Q: What is the starting design, and how does it sit on its target?

A: It is a nanobody against an aspartate/glutamate racemase family protein from Alphaproteobacteria. All structures and outcomes here come from computation, not experiment.

Target: MNAEARALERGGADLLILATNTMHKLADQMMAGVSVPLLHIADATAAAIRQKGLKNPGLMATAFTMEQAFYTDRLAAAGLCPLVPVAADRAGTHQIIYEELCRDIVNEDSRSRFVAIARRLAERGADCLILGCTEVGMLLDQGNVPVPVFDTTLVHCHAALTAALAG

Starting nanobody, numbered sequentially along the chain: EVQLVESGGGLVQPGGSLRLSCAASDYLSNFIVMGWYRQAPGKGREFVAAIDFYDLTLYADSVKGRFTISRDNSKNTVYLQMNSLRAEDTAVYYCAALHRRNLRHSYWGQGTQVTVSS

Predicted structure:
């Protein structure tokens, strides 16, 4: 918000505090099941992808996000052609998120499975990969994915901080 | 357990340079933002510089143009290059970060002493 941006402008502001408050707000909205933050995240992510001249994002996220039309329709409305994994890969992604990653279990076999899913998306024509929830970003990043990565948590926070500092 | 370990502090003359390092025990892609704070004797802790994963940076006015924050994702390390050091830069410098898996708590290192003295 503007008060936090004005504190930053007054030369004592703290980007860490601003990011903390921004992420707390996002986490509270998502825990309450509000879908509007997901739409804002989709918009910010689409903008970042378009800025790089890319069009065909693969999406790895929860089954809800990958299988519900509202998120992919929002990306399509922004002029992108999103791809989701095949059903078996969506189920595997969802299972690892909820059985391992939500419990802070980081398994290297699961990392290899995620990398394989990302590769299959690239083979189907994905020119980038959206990491559509915080948990997927625990296993995947630019270092192990063969196409440009857009982590929606990081993209959203970056966009919010950029806007706060500009205003 | 997330840990941040600072290094690179020391004694330097006015006008000199130091490079601080903050090595993280996790991939930098798991941190929303990382940054540097300092605390001089008898003073409160003050913000110095911060960087997010997409290179958005912010600096305290007192260090703009002299300090540069950067990161090396392959080494899970954030740096603070400090040039044109002044006596008022003398402080313990702390690395701090916001981790995606604990959004309600910032992680802090133990600090590294920087002393600018003739």
């Amino acid at each position: 918000m503007n008060a936090e941006a004005r504190a930053l402008e007054r030369g004592g502001a703290d980007l860490l505090i601003l990011a903390t408050n921004t992420m707390h707000k996002l986490a509270d909205q998502m825990m309450a099941g509000v879908s509007v933050p997901l739409l804002h995240i989709a918009d910010a992510t689409a903008a970042a992808i378009r800025q790089k001249g890319l069009k065909n994002p693969g999406l790895m996220a929860t089954a809800f996000t990958m299988e519900q039309a509202f998120y992919t329709d929002r990306l399509a409305a922004a002029g992108l052609c999103p791809l989701v994994p095949v059903a078996a890969d969506r189920a595997g992604t969802h299972q690892i998120i909820y059985e391992e990653l939500c419990r802070d279990i980081v398994n290297e076999d699961s990392r290899s499975r995620f990398v394989a899913i990302a590769r299959r998306l690239a083979e189907r024509g994905a020119d980038c990969l959206i990491l559509g929830c915080t948990e997927v970003g625990m296993l995947l990043d630019q270092g192990n994915v063969p196409v440009p990565v857009f982590d929606t948590t990081l993209v959203h926070c970056h966009a919010a901080l950029t806007a706060a500092l500009a205003g | 357990e997330v840990q941040l370990v600072e290094s690179g502090g020391g004694l330097v003359q006015p006008g000199g340079s130091l490079r601080l390092s903050c090595a993280a025990s996790d991939y930098l892609s798991n941190f929303i933002v990382m940054g540097w704070y300092r605390q001089a004797p008898g003073k409160g802790r003050e913000f110095v510089a911060a960087i997010d994963f997409y290179d958005l940076t912010l600096y305290a006015d007192s260090v703009k143009g002299r300090f540069t924050i950067s990161r090396d994702n392959s080494k899970n390390t954030v740096y603070l290059q400090m040039n044109s050091l002044r006596a008022e830069d003398t402080a313990v410098y702390y690395c701090a970060a916001l981790h995606r898996r604990n959004l309600r708590h910032s992680y802090w290192g133990q600090g590294t002493q920087v002393t600018v003295s003739s």

The binder covers a largely helical, hydrophobic surface. Its CDR1 lies against target L15, L16, A19, M23 and C157, and CDR2 against the stretch from L154 to L165. CDR3 reaches T20, H24, M138 and D151, while framework residues Y37 and F47 meet the target loop at A13 and D14.

Q: Binder Y27 in CDR1 grazes target D141, and L56 in CDR2 rests on L161 and L165. Does Y27T/L56Y give the target a stronger partner?

A: No, a much weaker one is predicted, with no reliable pose. Tyrosine may be too bulky between those target leucines, though either edit could be responsible.

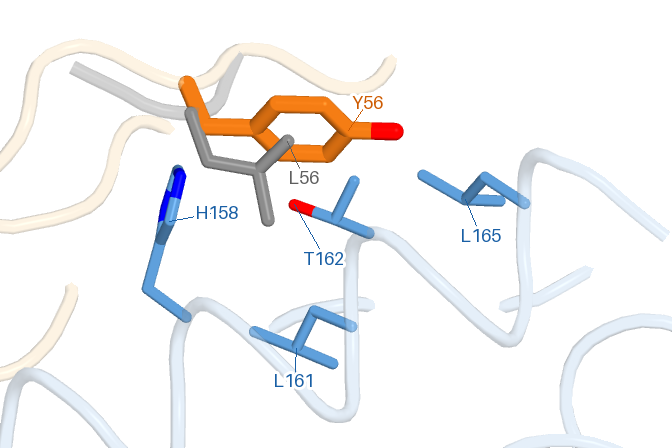
L56Y near target H158, L161 and L165, with the old side chain gray, the new one orange and target residues blue. These views use one predicted model apiece and draw its polar contacts as dashes; the text follows the consensus of the predictions, so the two can differ.

Q: Binder V33 in CDR1 sits on target L15, L16 and A19, while S106 in CDR3 brushes L16. Does V33I/S106L help or harm binding?

A: It is predicted to help, and this becomes the working design. I33 keeps the same partners and L106 settles against L16, although binder Y37 stops packing on D14. Extra nonpolar surface probably suits this hydrophobic patch, but the two contributions cannot be separated.

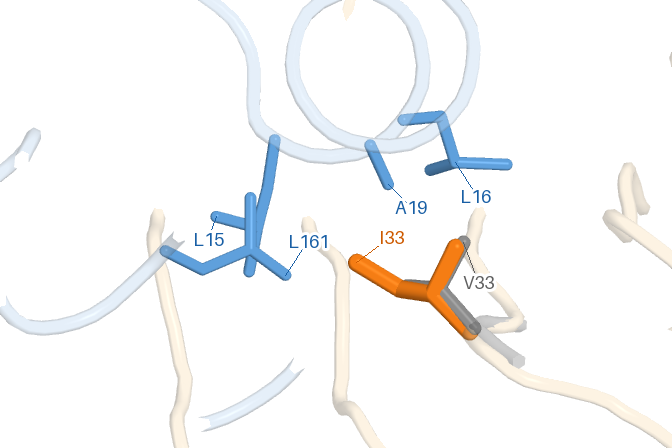
V33I beside target L15, L16, A19 and L161.

Q: Binder I32 in CDR1 contacts target M23 and C157, and L56 contacts L161 and L165. How would affinity compare with I32E/L56P?

A: Predicted affinity is far lower, and no convincing complex forms. Glutamate would bury a charge among nonpolar groups, while proline could distort CDR2.

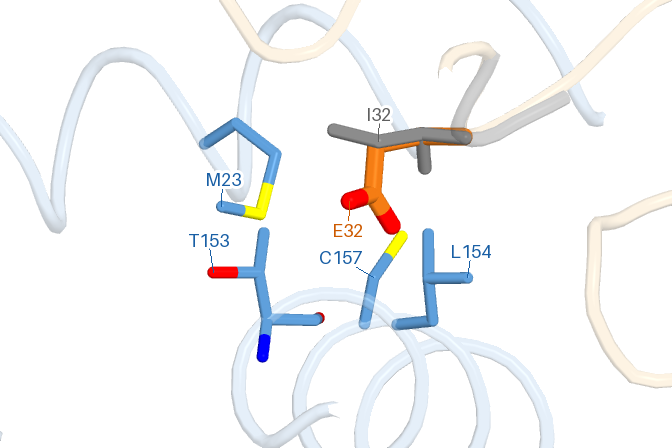
I32E, laid onto the earlier pose, near target M23, T153, L154 and C157.

Q: Binder I33 covers target L15, L16 and A19, and L98 in CDR3 covers A19 and T20. Which way does affinity move with I33N/L98A?

A: Sharply downward in the prediction, leaving the placement uncertain. One side chain turns polar and the other shrinks, which probably strips hydrophobic cover from around A19.

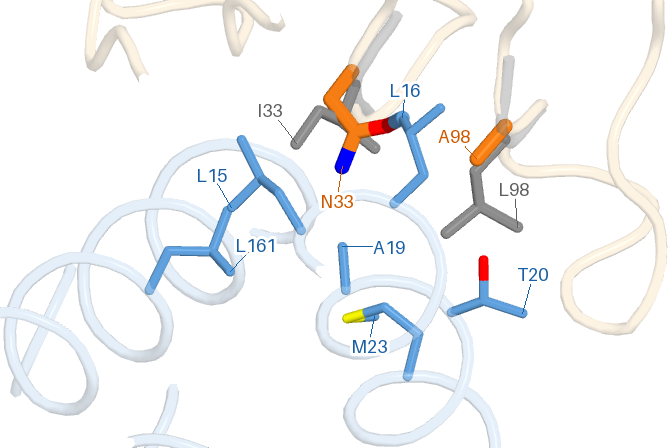
I33N/L98A near target L15, L16, A19 and T20.

Q: Binder D52 in CDR2 hydrogen-bonds to target H158, and L106 leans on L16. Does D52N/L106Y make a stronger partner?

A: No, a far weaker one is expected, without a dependable pose. Neutral asparagine may pair less well with the histidine, or the tyrosine ring may not fit beside L16.

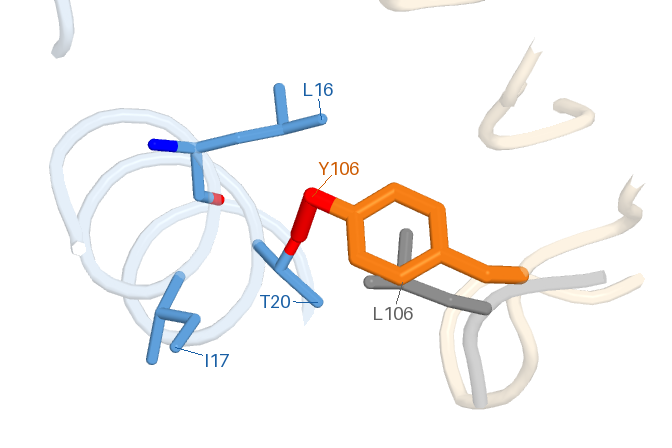
L106Y beside target L16, I17 and T20.

Q: Binder Y27 now has no steady contact, and R100 in CDR3 forms a salt bridge with target D151. Is Y27W/R100K helpful or harmful?

A: Very helpful to predicted binding, so it becomes the working design. W27 lies against target L139, L140 and D141, and K100 keeps the salt bridge while packing on T134 and D151. Binder R101 gains packing and a hydrogen bond with T134, and Y37 packs on D14 again. The larger ring plausibly reaches more surface while the slimmer lysine fits closer, though neither is tested alone.

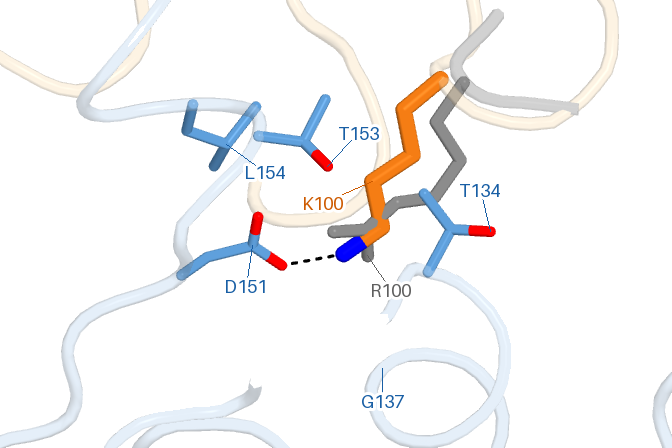
R100K among target T134, G137, D151, T153 and L154.

Q: Binder S29 in CDR1 skims target D141, D151 and L154, while Y54 in CDR2 rests on L154, V155 and H158. Where would S29M/Y54S leave affinity?

A: Far below the working design's, by prediction, with no trustworthy arrangement. Serine cannot replace the ring's broad contact with the helix, and methionine may crowd position 29.

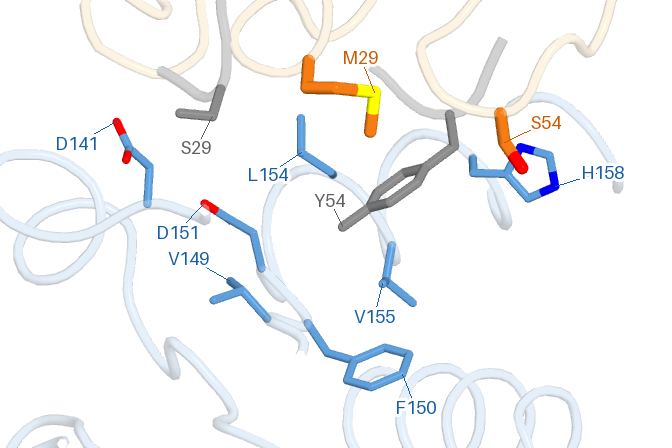
Y54S/S29M near target D141, D151, L154, V155 and H158.

Q: Binder Y54 and L56 together cover the target helix from L154 to L165. In which direction does Y54K/L56R take affinity?

A: Steeply down in the model, which finds no settled pose. Two positive charges probably make poor partners for this mostly nonpolar face.

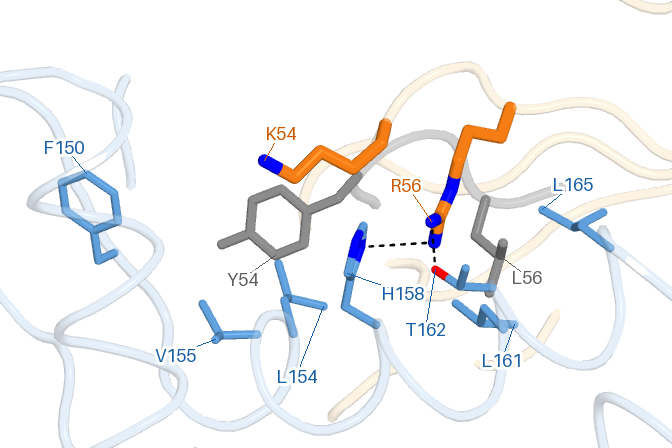
Y54K/L56R along target L154, V155, H158, L161 and L165.

Q: Binder S29 lies lightly against target D141, D151 and L154. L103 in CDR3 packs on M23, with a backbone hydrogen bond to H24. Does the target get a stronger partner from S29D/L103D?

A: No, a much weaker one is computed. D29 sits near the like-charged D141, and D103 holds no steady contact. Binder W27 also slips off L139 and L140, and R101 loses its hydrogen bond to T134. Repulsion and lost hydrophobic packing probably both count.

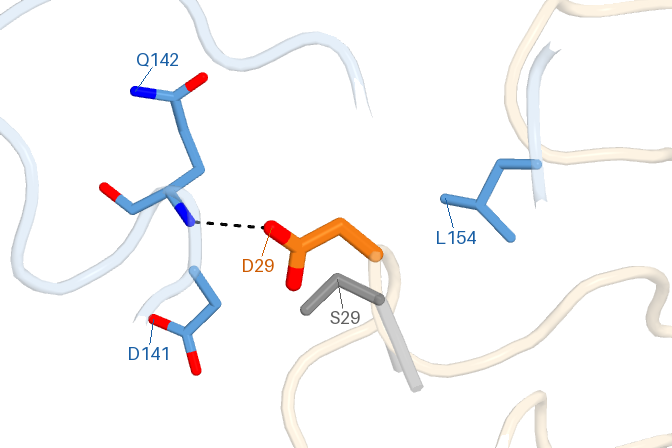
S29D near target D141, Q142 and L154.

Q: Binder W27 lies on target L139, L140 and D141, and M34 in CDR1 just reaches L16. Does W27Y/M34I help or harm?

A: It harms predicted binding greatly. Y27 retains only D141, I34 remains marginal, and binder K100 and R101 lose their contacts with T134. The smaller ring seems unable to span the same surface.

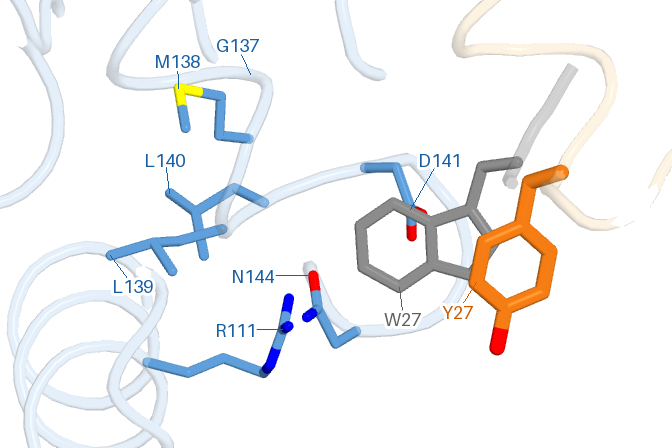
W27Y near target M138, L139, L140 and D141.

Q: With binder W27 on that same patch and L106 on target L16, how would W27Y/L106A compare?

A: Its expected affinity is much lower. Y27 shifts to target G143, A106 hardly reaches L16, and binder L58 loses A13. Both variants that restore tyrosine lose L139 and L140, which supports a role for tryptophan, although each carries a second edit.

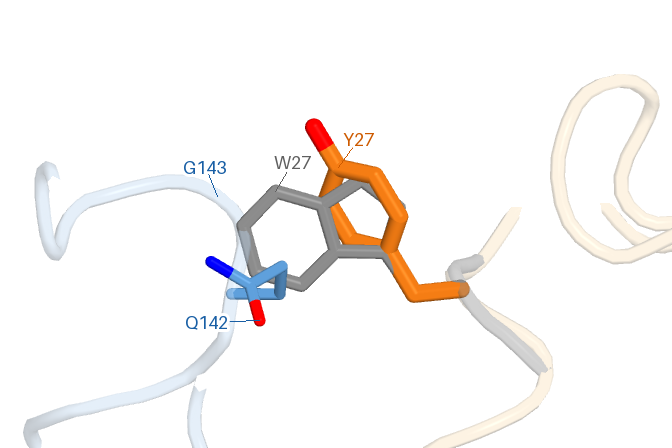
W27Y, with the old binder laid onto the new pose, near target Q142 and G143.

Q: Binder N30 in CDR1 hydrogen-bonds to the backbone of target G137, and Y54 covers L154, V155 and H158. Which way does N30R/Y54F move affinity?

A: A long way down, as predicted. F54 keeps the same partners. R30 trades the hydrogen bond for a salt bridge with D141 but approaches the positive target R111. Binder W27 loses L139 and L140, and K100 loses T134. Arginine seems the likelier cause, though the missing tyrosine hydroxyl may matter too.

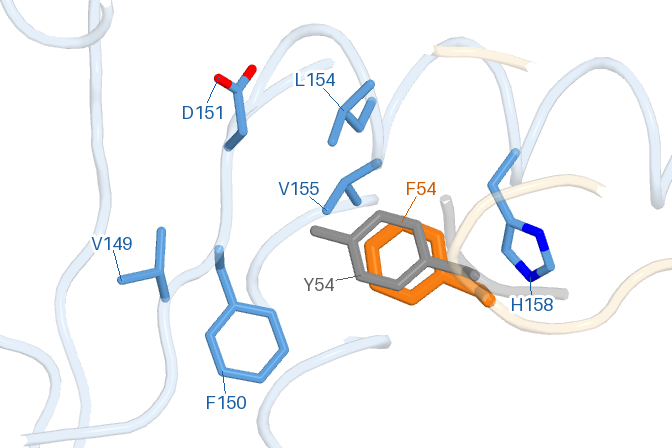
Y54F beside target D151, L154, V155 and H158.

Q: Binder I32 now nestles among target M23, T153, L154 and C157, while R104 in CDR3 grazes H24. Is I32Y/R104L a stronger partner?

A: No, it is modelled as far weaker, with no credible pose. Tyrosine may overfill the space around position 32. The faint contact at 104 explains little.

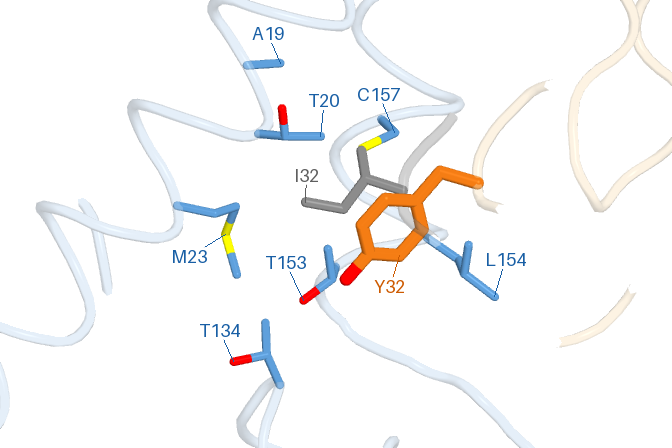
I32Y among target M23, T153, L154 and C157.

Q: Binder S29 skirts target D141, D151 and L154, and L58 in CDR2 rests on A13 and L15. Does S29D/L58D help or hurt?

A: It hurts predicted binding badly, and the binder's position becomes uncertain. One aspartate would face acidic neighbours and the other a nonpolar patch, both plausible penalties.

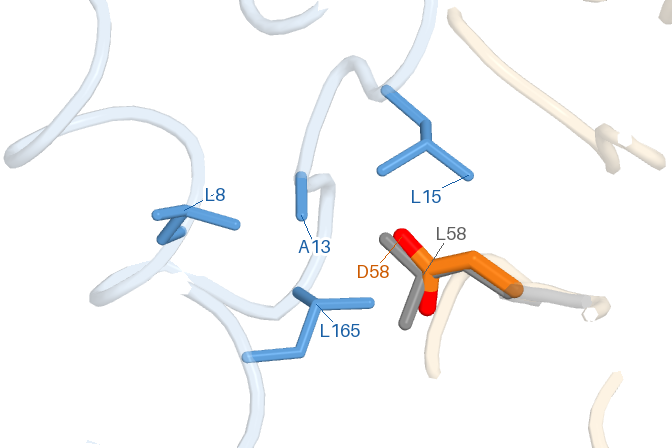
L58D, laid onto the earlier pose, near target L8, A13, L15 and L165.

Q: Binder D52 hydrogen-bonds to target H158, and L56 sits against L161 and L165. What would affinity be like with D52T/L56M?

A: Much lower, according to the prediction. T52 loses H158 and only brushes L161, while M56 barely reaches L165. Binder L98 loses A19, and the hydrogen bonds from R101 to T134 and L103 to H24 disappear. Loosening CDR2 may shift the whole binder.

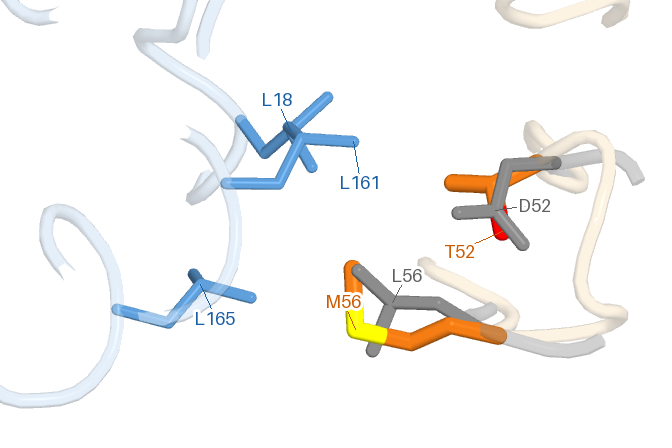
D52T/L56M, with the old binder laid onto the new pose, near target L18, L161 and L165.

Q: Binder L56 contacts target L161 and L165, and L58 contacts A13 and L15. Where does affinity go with L56K/L58M?

A: Computed affinity falls steeply, and no clear pose emerges. Lysine brings charge to a hydrophobic spot, and methionine may fit less snugly than leucine.

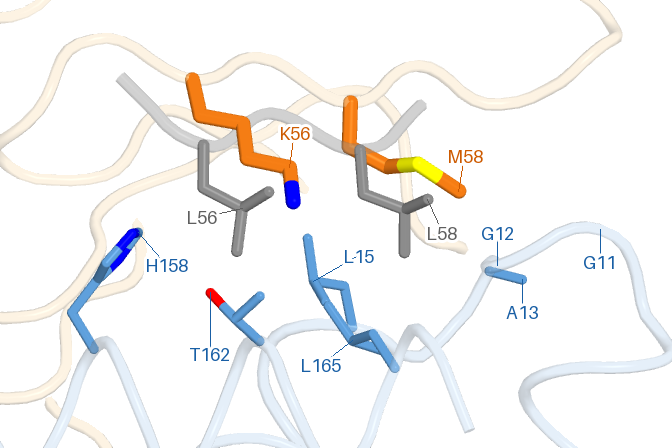
L56K/L58M near target A13, L15, H158, T162 and L165.

Q: Which design comes out best overall?

A: The one carrying Y27W/V33I/R100K/S106L. Its predicted binding is far better than the starting design's, and its modelled interface is moderately confident.

Final sequence: EVQLVESGGGLVQPGGSLRLSCAASDWLSNFIIMGWYRQAPGKGREFVAAIDFYDLTLYADSVKGRFTISRDNSKNTVYLQMNSLRAEDTAVYYCAALHKRNLRHLYWGQGTQVTVSS

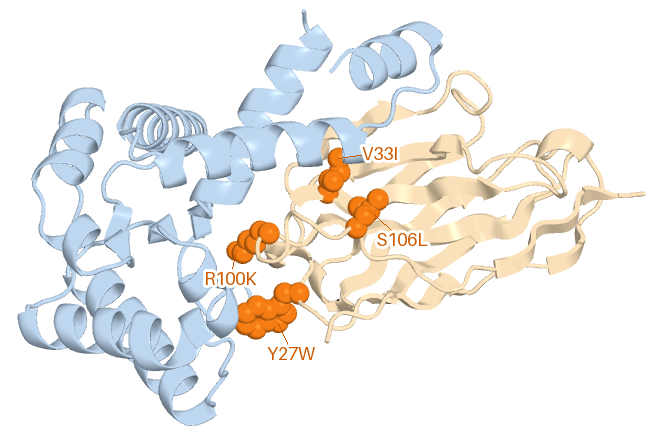
The final complex, with the target pale blue, the binder pale orange and side chains that differ from the start as orange spheres.

Q: What does this target want from a binder?

A: The predictions favor well-fitted hydrophobic side chains across the centre: binder I32, I33, L98, L103 and L106 over target L15, L16, A19, T20, M23 and C157. In CDR2 they favor aromatic F53 and Y54 on L154, with leucines at 56 and 58 against L161, L165 and L15. At 27 they prefer tryptophan, which reaches L139 and L140.

The favored polar contacts pair binder D52 with target H158, K100 with D151, N30 with the G137 backbone and Y37 with D14. Binder R101 engages T134, D104 and E135.

The predictions discourage charge on the hydrophobic patches, shrinking the side chains that cover them, and tyrosine at 32, 56 or 106. They also disfavor aspartate at 29 near target D141, and arginine at 30 near R111. Every variant changes two residues, so these preferences for single positions remain inferences.